The site on this DUF2510 domain-containing protein from Thermomonosporaceae poses a problem of mixed chemistry. Acidic and basic side chains share its strands and loops with nonpolar ones, so a binder must cover greasy patches without burying a charge that has no partner. All structures and binding outcomes here are computed, and none has been measured.

Target sequence: MDIVEPAVDPDPKGDGPLTQPGWYADPSGGDGHRWWDGTRWTEHVNPPPQQYGTGRPAGPGDGPVLHKTRYGVELYADANSITWDGTTIELAKAEFVGYTVVQNRMRGPLNIGSVHTSTDHHFEIGFFPVNQAPAIAFEETGLRAKTSPSDWQFLVDLSRTYVEPRLIEQYLAAIEAGQTVEVGKVRINRDGFVGGGVSHAWHGIAGVTFEKGGYFVHERGAAKPILRIPQQNQNVMLLPQIFDTLKR

Starting minibinder, 90 residues: DDEREAARDVARRLARVLQRYFGLSADAAASLASEIVQVLRDDDDDDDFDELAAMDDDEIERFLRMNKNRFADYFNRYLGFDRNNDLVLR

Co-folded model of the target and the binder:
Amino acid sequence: MDIVEPAVDPDPKGDGPLTQPGWYADPSGGDGHRWWDGTRWTEHVNPPPQQYGTGRPAGPGDGPVLHKTRYGVELYADANSITWDGTTIELAKAEFVGYTVVQNRMRGPLNIGSVHTSTDHHFEIGFFPVNQAPAIAFEETGLRAKTSPSDWQFLVDLSRTYVEPRLIEQYLAAIEAGQTVEVGKVRINRDGFVGGGVSHAWHGIAGVTFEKGGYFVHERGAAKPILRIPQQNQNVMLLPQIFDTLKR
Amino acid sequence: DDEREAARDVARRLARVLQRYFGLSADAAASLASEIVQVLRDDDDDDDFDELAAMDDDEIERFLRMNKNRFADYFNRYLGFDRNNDLVLR
Repeated sequence: MDIVEPAVDPDPKGDGPLTQPGWYADPSGGDGHRWWDGTRWTEHVNPPPQQYGTGRPAGPGDGPVLHKTRYGVELYADANSITWDGTTIELAKAEFVGYTVVQNRMRGPLNIGSVHTSTDHHFEIGFFPVNQAPAIAFEETGLRAKTSPSDWQFLVDLSRTYVEPRLIEQYLAAIEAGQTVEVGKVRINRDGFVGGGVSHAWHGIAGVTFEKGGYFVHERGAAKPILRIPQQNQNVMLLPQIFDTLKR
Repeated sequence: DDEREAARDVARRLARVLQRYFGLSADAAASLASEIVQVLRDDDDDDDFDELAAMDDDEIERFLRMNKNRFADYFNRYLGFDRNNDLVLR
């Protein structure tokens, strides 16, 4: 698989009334308004179909909004913050994100092989240190398709847009200033990186790919990766771009 | 040989994590760890075993929590799930 597994690309085109994002009369009819993200109609409506503590007035806003109740718990997310299960994380201040996708399998007929039954999608965002500072852990299970569940994908899209670019810029600036940083449990500086207790220089590094179960660091001309990094490590999805910047 | 030794090493590290982070007894942790290793080795797509073998204890703890549904039949023998679907000691 040549494809790096980034956050799902949003639909860049649609049949909306305007190019400007905003709330417009719902094209499905009725008296409500629906958010237009600049390229497509979204599932976000105003007033929302499920009101769970109406702390936000109706009106135009910046960017997409997700607001719903899951199992009696509020899930709210926009370009500024994510709220889940009573915890709110500001996107501009978050120190880490994490995405983990787990395929659940059962044994096939006659106990031979395995059969995919469902896929669990984990989303995390928060502050270091892990398990001591505030963080959100959100999980959504998708069925047999390779299609990402909609709420999980919405959170990933927010992270890719409003969190990951800032974190990459901050890490690269620190590295350029002569610091050693830790990303995805890989220690990185201007001269190279350390993963799994082994030091590597930047020369000859081909890059980082995402494959089932993790991120893999490659050398040019080598058939096998030189380092495997678990997908569940915080900020690990930042490594491909950080490595592409530093390798040469 | 090397594969059998690697499996035993992974099982010992899994058992340590199960004791430290999940509160299982040494015997329960060893049993559960052995079953998890067997599931991973029986999977024709065994990249997860190789990845697990390279993890430290914190990474293993997160792997177990993230894979709770995958191993639910085995976890249910020793652990439980709360209403948020998080693993808890029975």

Each trial makes its swaps in the working design, the best binder so far, and is compared with it. Swaps always refer to binder residues.

Does the V39D+M66I+N69R+G80E variant bind the target less well than the starting design?

Prediction: Yes, less well. In helix 4, M66 lies against target T100, H122 and E124, and N69 hydrogen-bonds to target D120 and E139. V39 and G80 make no lasting contact. Branched isoleucine or long arginine may fit poorly, but the variant has no reliable pose to check.

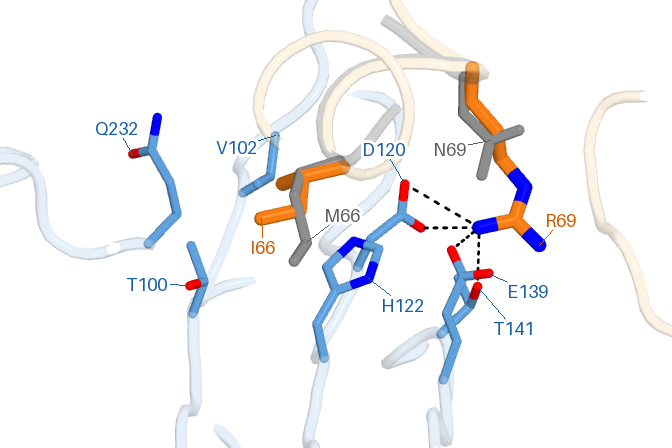
M66I and N69R near target H122, D120 and E139, with old side chains gray, new ones orange and target residues blue. Each close-up shows one of several predicted models, with close polar atoms joined by dashes; the discussion ignores those that don't recur across predictions.

Does N69H+N84R leave the binder's affinity intact?

Prediction: No, affinity drops sharply. Histidine replaces the amide that bonds to target D120 and E139, and arginine replaces a loop residue grazing target D85. The variant's placement is uncertain, and the old contacts do not explain so large a loss.

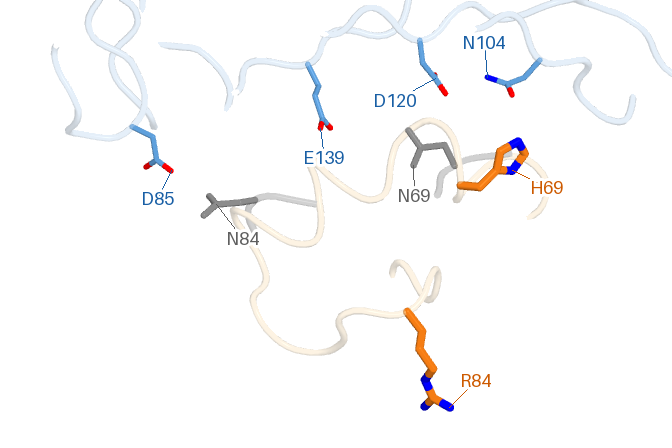
N69H and N84R with target D85, D120 and E139.

If M55F+F63G were the only difference from the working design, would binding remain the same?

Prediction: No, it would decrease greatly. Loop residue M55 rests on target P230, while F63 only brushes target Q232. No dependable pose emerges. Glycine may destabilize helix 4, or a rigid ring may not fit where methionine does.

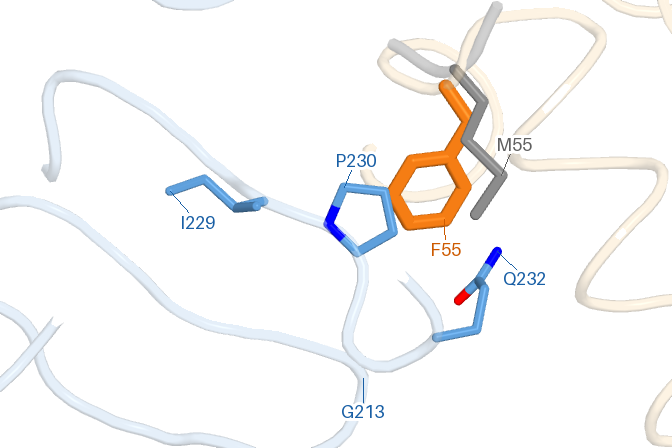
M55F overlaid on the earlier pose, near target P230 and Q232.

Where does D58Y+N84R stand relative to the working design in binding the target?

Prediction: Ahead of it. In helix 4, position 58 trades a salt bridge with target K185 for ring contact with target N131, and binder E59 picks up K185. R84 forms a salt bridge with target D85. Binder D47 gains target R228, though M55 and E59 leave target P230. Either swap could supply the gain, and both are carried forward.

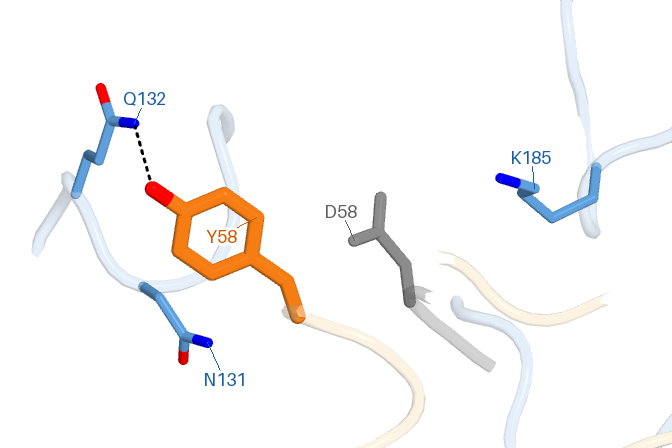
D58Y with target N131 and K185.

Does L14M+R70Q weaken the interaction between binder and target?

Prediction: Yes, it weakens it greatly. L14, in helix 1, has no stable target contact, and R70 bonds to target N104 through its backbone, which glutamine could also do. With the new pose unresolved, the contacts leave this result unexplained.

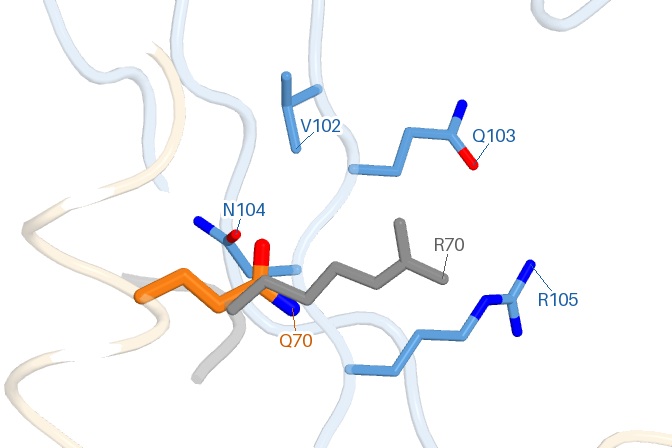
R70Q overlaid on the earlier pose, near target V102 and N104.

Would D56S+F63A be a step backward for this binder?

Prediction: Yes, binding worsens greatly, and no trustworthy pose is found. Serine cannot keep the salt bridge from loop residue D56 to target K185. F63 hardly meets the target, yet both variants that shrink it fare badly, so its ring may support the binder's own fold.

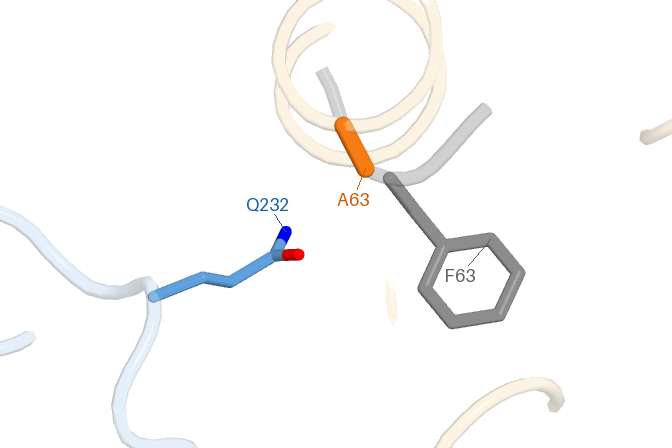
F63A overlaid on the earlier pose, beside target Q232.

Does the E59V+K68N variant bind less well than the working design?

Prediction: Yes, far less well. Both swaps remove helix 4 charges, since E59 pairs with target K185 and K68 with target E139. Valine and asparagine are also poor helix formers. Without a credible pose, their effects cannot be separated.

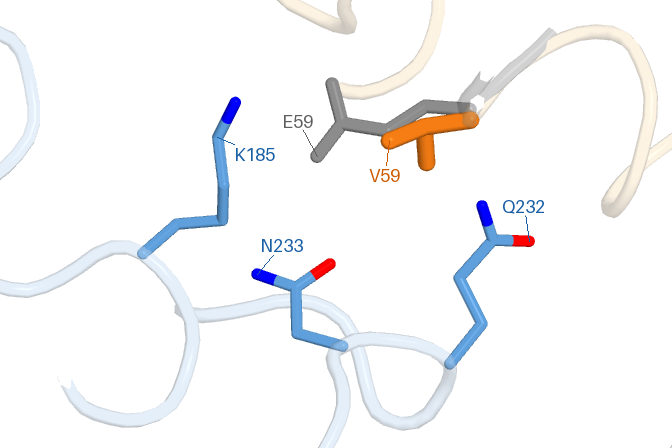
E59V overlaid on the earlier pose, near target K185 and Q232.

Does R62E+N69D leave affinity intact?

Prediction: No, affinity falls steeply. R62 forms a salt bridge with target E124 and a hydrogen bond to the backbone of target Q232, while N69 bonds to target D120. Both swaps would put an acid opposite an acid. Repulsion is a plausible cause, though the variant cannot be placed reliably.

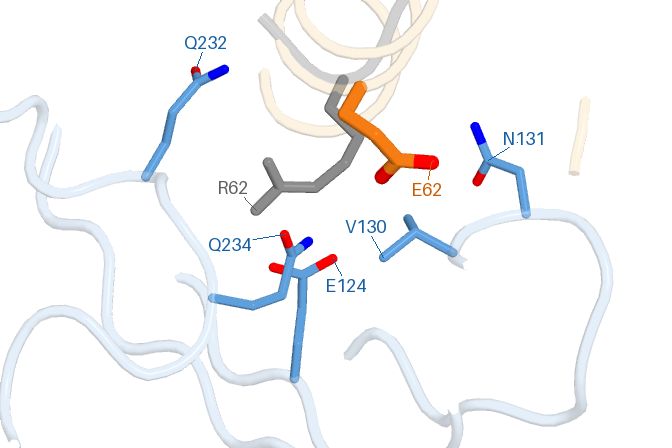
R62E overlaid on the earlier pose, near target E124 and Q232.

With Y58R+E61M+M66E+R83E as the only difference, would binding remain the same?

Prediction: No, it would decrease greatly. Y58 leans on target N131, E61 skims it, and R83 holds no steady contact. M66E would bring a negative charge to the patch containing target E124, making it a suspect, but four swaps and an uncertain pose prevent a verdict.

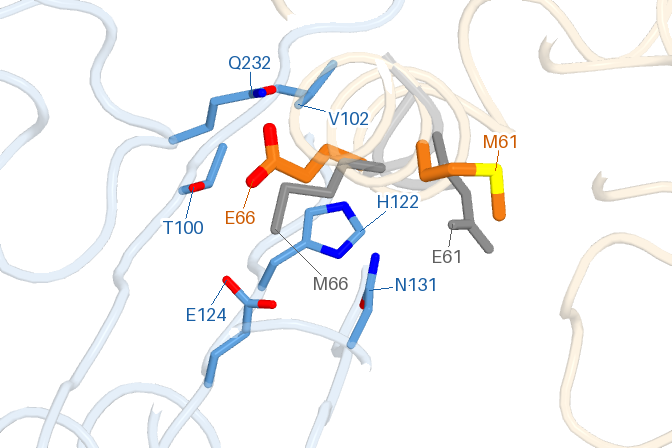
M66E and E61M overlaid on the earlier pose, near target H122, E124 and N131.

Where does D48E+E51G stand relative to the working design?

Prediction: About level with it. In helix 3, position 48 grazes target R228 with either acid. Glycine gives up E51's salt bridge to R228 and its contact with target P230. Binder D47 and Y58 also lose contacts, but M55 regains P230 and E59 bonds to target N233, perhaps compensating. Neither swap is kept.

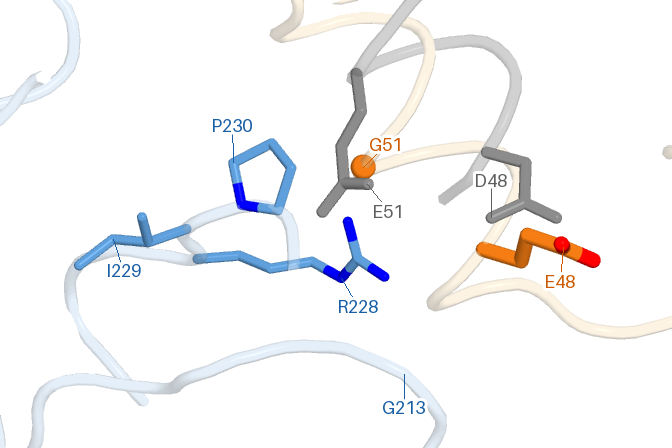
E51G and D48E with target R228 and P230.

Does E61T+K68T weaken the interaction?

Prediction: Yes, severely. E61 makes only glancing contact with target N131, and K68 pairs with target E139. Threonine cannot form that salt bridge, but two branched side chains could also strain helix 4. No convincing pose is available to settle the cause.

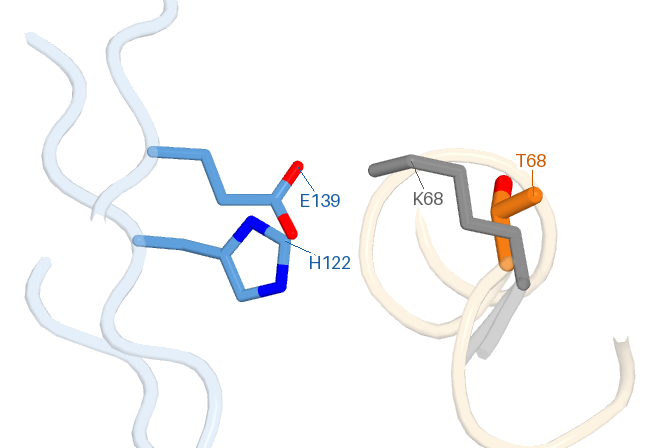
K68T overlaid on the earlier pose, near target H122 and E139.

Would E51M+K68Q be a step backward?

Prediction: No, a step forward. Methionine gives up the salt bridge to target R228 but spreads across target G214, F216, R228, I229 and P230, a largely nonpolar surface. The pose shifts, with binder D50 taking over R228, D47 moving to F216, and Y58 leaving target N131. Q68 loses target E139, so that salt bridge appears dispensable here. The new packing may explain the gain, and both swaps are kept.

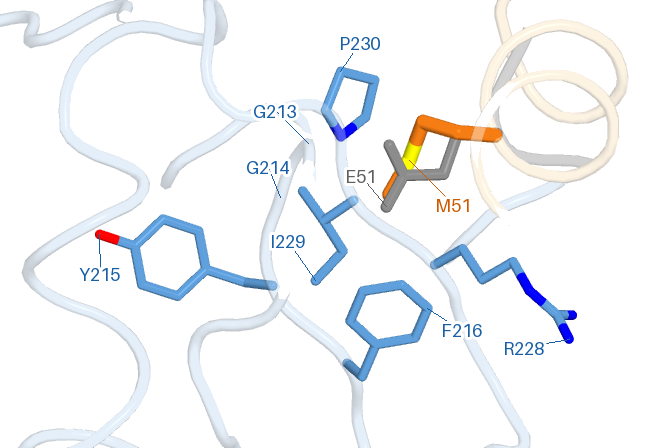
E51M with target F216, R228 and P230, the old binder overlaid on the new pose.

Does the D43E+R62K variant bind less well than the working design?

Prediction: Yes, much less well, although both charges are preserved. Loop residue D43 pairs with target R107, and R62 links target E124 and Q232. Lysine may be unable to serve both partners as arginine's broad tip does, but the pose is too uncertain to confirm this.

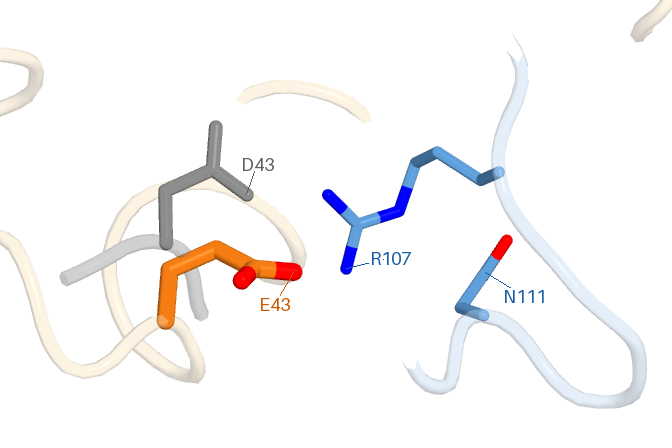
D43E overlaid on the earlier pose, near target R107 and N111.

Does M51D+E59D+Q68K+N69H leave affinity intact?

Prediction: Affinity actually increases. The pose shifts again, and D51 exchanges broad packing for a salt bridge with target R228, joined by binder D47 in place of D50. D59 pairs with target K185, K68 recovers target E139, and H69 both bonds to and rests against target D120. Charge matching may drive the gain, though no swap is isolated. All four are kept, including N69H, which fared badly in an earlier combination.

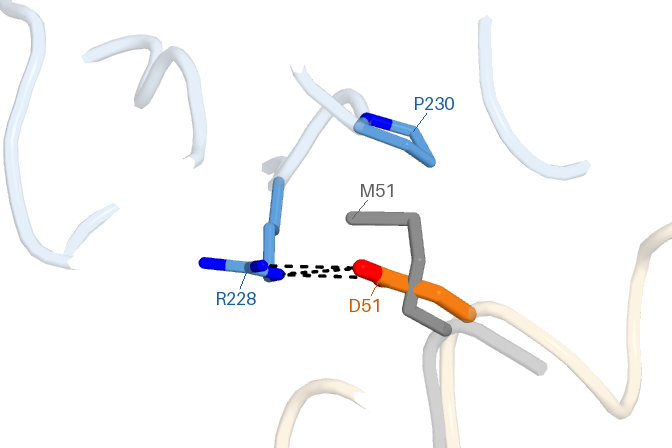
M51D with target R228 and P230, the old binder overlaid on the new pose.

If D43F+R83K were the only difference, would binding remain the same?

Prediction: No, it would decrease. D43 now has no lasting contact, whereas F43 lies against target R107. K83 loses arginine's light touch on target Y71, and binder R84 loses its salt bridge to target D85. Those losses may outweigh the new contact.

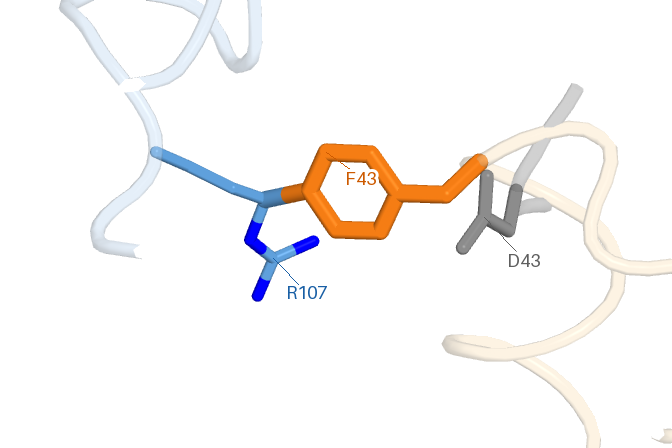
D43F beside target R107.

Where does L40I+Y58A+N85H+L87I stand relative to the working design?

Prediction: Behind it. Y58 covers target V130 and N131 and hydrogen-bonds to target Q234, while alanine scarcely reaches N131. In strand 2, H85 loses asparagine's contact with target Y71, and binder R62 also loses its packing against target Q232. Positions 40 and 87 stay clear of the target. Reduced contact is the likely cause.

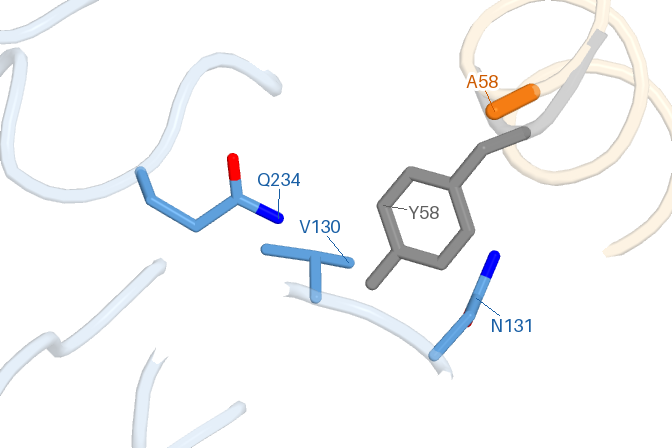
Y58A with target V130, N131 and Q234.

The best design overall is the one made by M51D+E59D+Q68K+N69H, which also carries D58Y+N84R. It has a confidently modelled interface and is predicted to bind far better than the start.

Final sequence: DDEREAARDVARRLARVLQRYFGLSADAAASLASEIVQVLRDDDDDDDFDDLAAMDDYDIERFLRMNKHRFADYFNRYLGFDRRNDLVLR

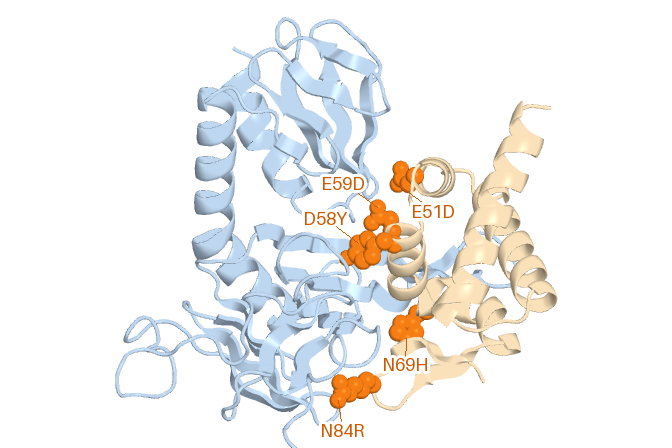
The final complex, target pale blue and binder pale orange, with side chains that differ from the start as orange spheres.

The predictions favor a binder whose helix 4 carries the interface, with arginine at 62 for target E124 and Q232, methionine at 66 over target T100 and H122, and tyrosine at 58 against target V130 and N131. Histidine or asparagine at 69 suits target D120, and lysine at 68 pairs with target E139, though glutamine can be tolerated.

Around this core, they favor acids at 56 and 59 for target K185, acids at 47 and 51 for target R228, and arginine at 84 for target D85. Position 51 is adaptable, also accepting methionine against target F216 and P230.

They disfavor acids facing target D120 or E124, replacing R62 or M66, and shrinking Y58 or F63. Every trial combines swaps, so each of these preferences remains an inference.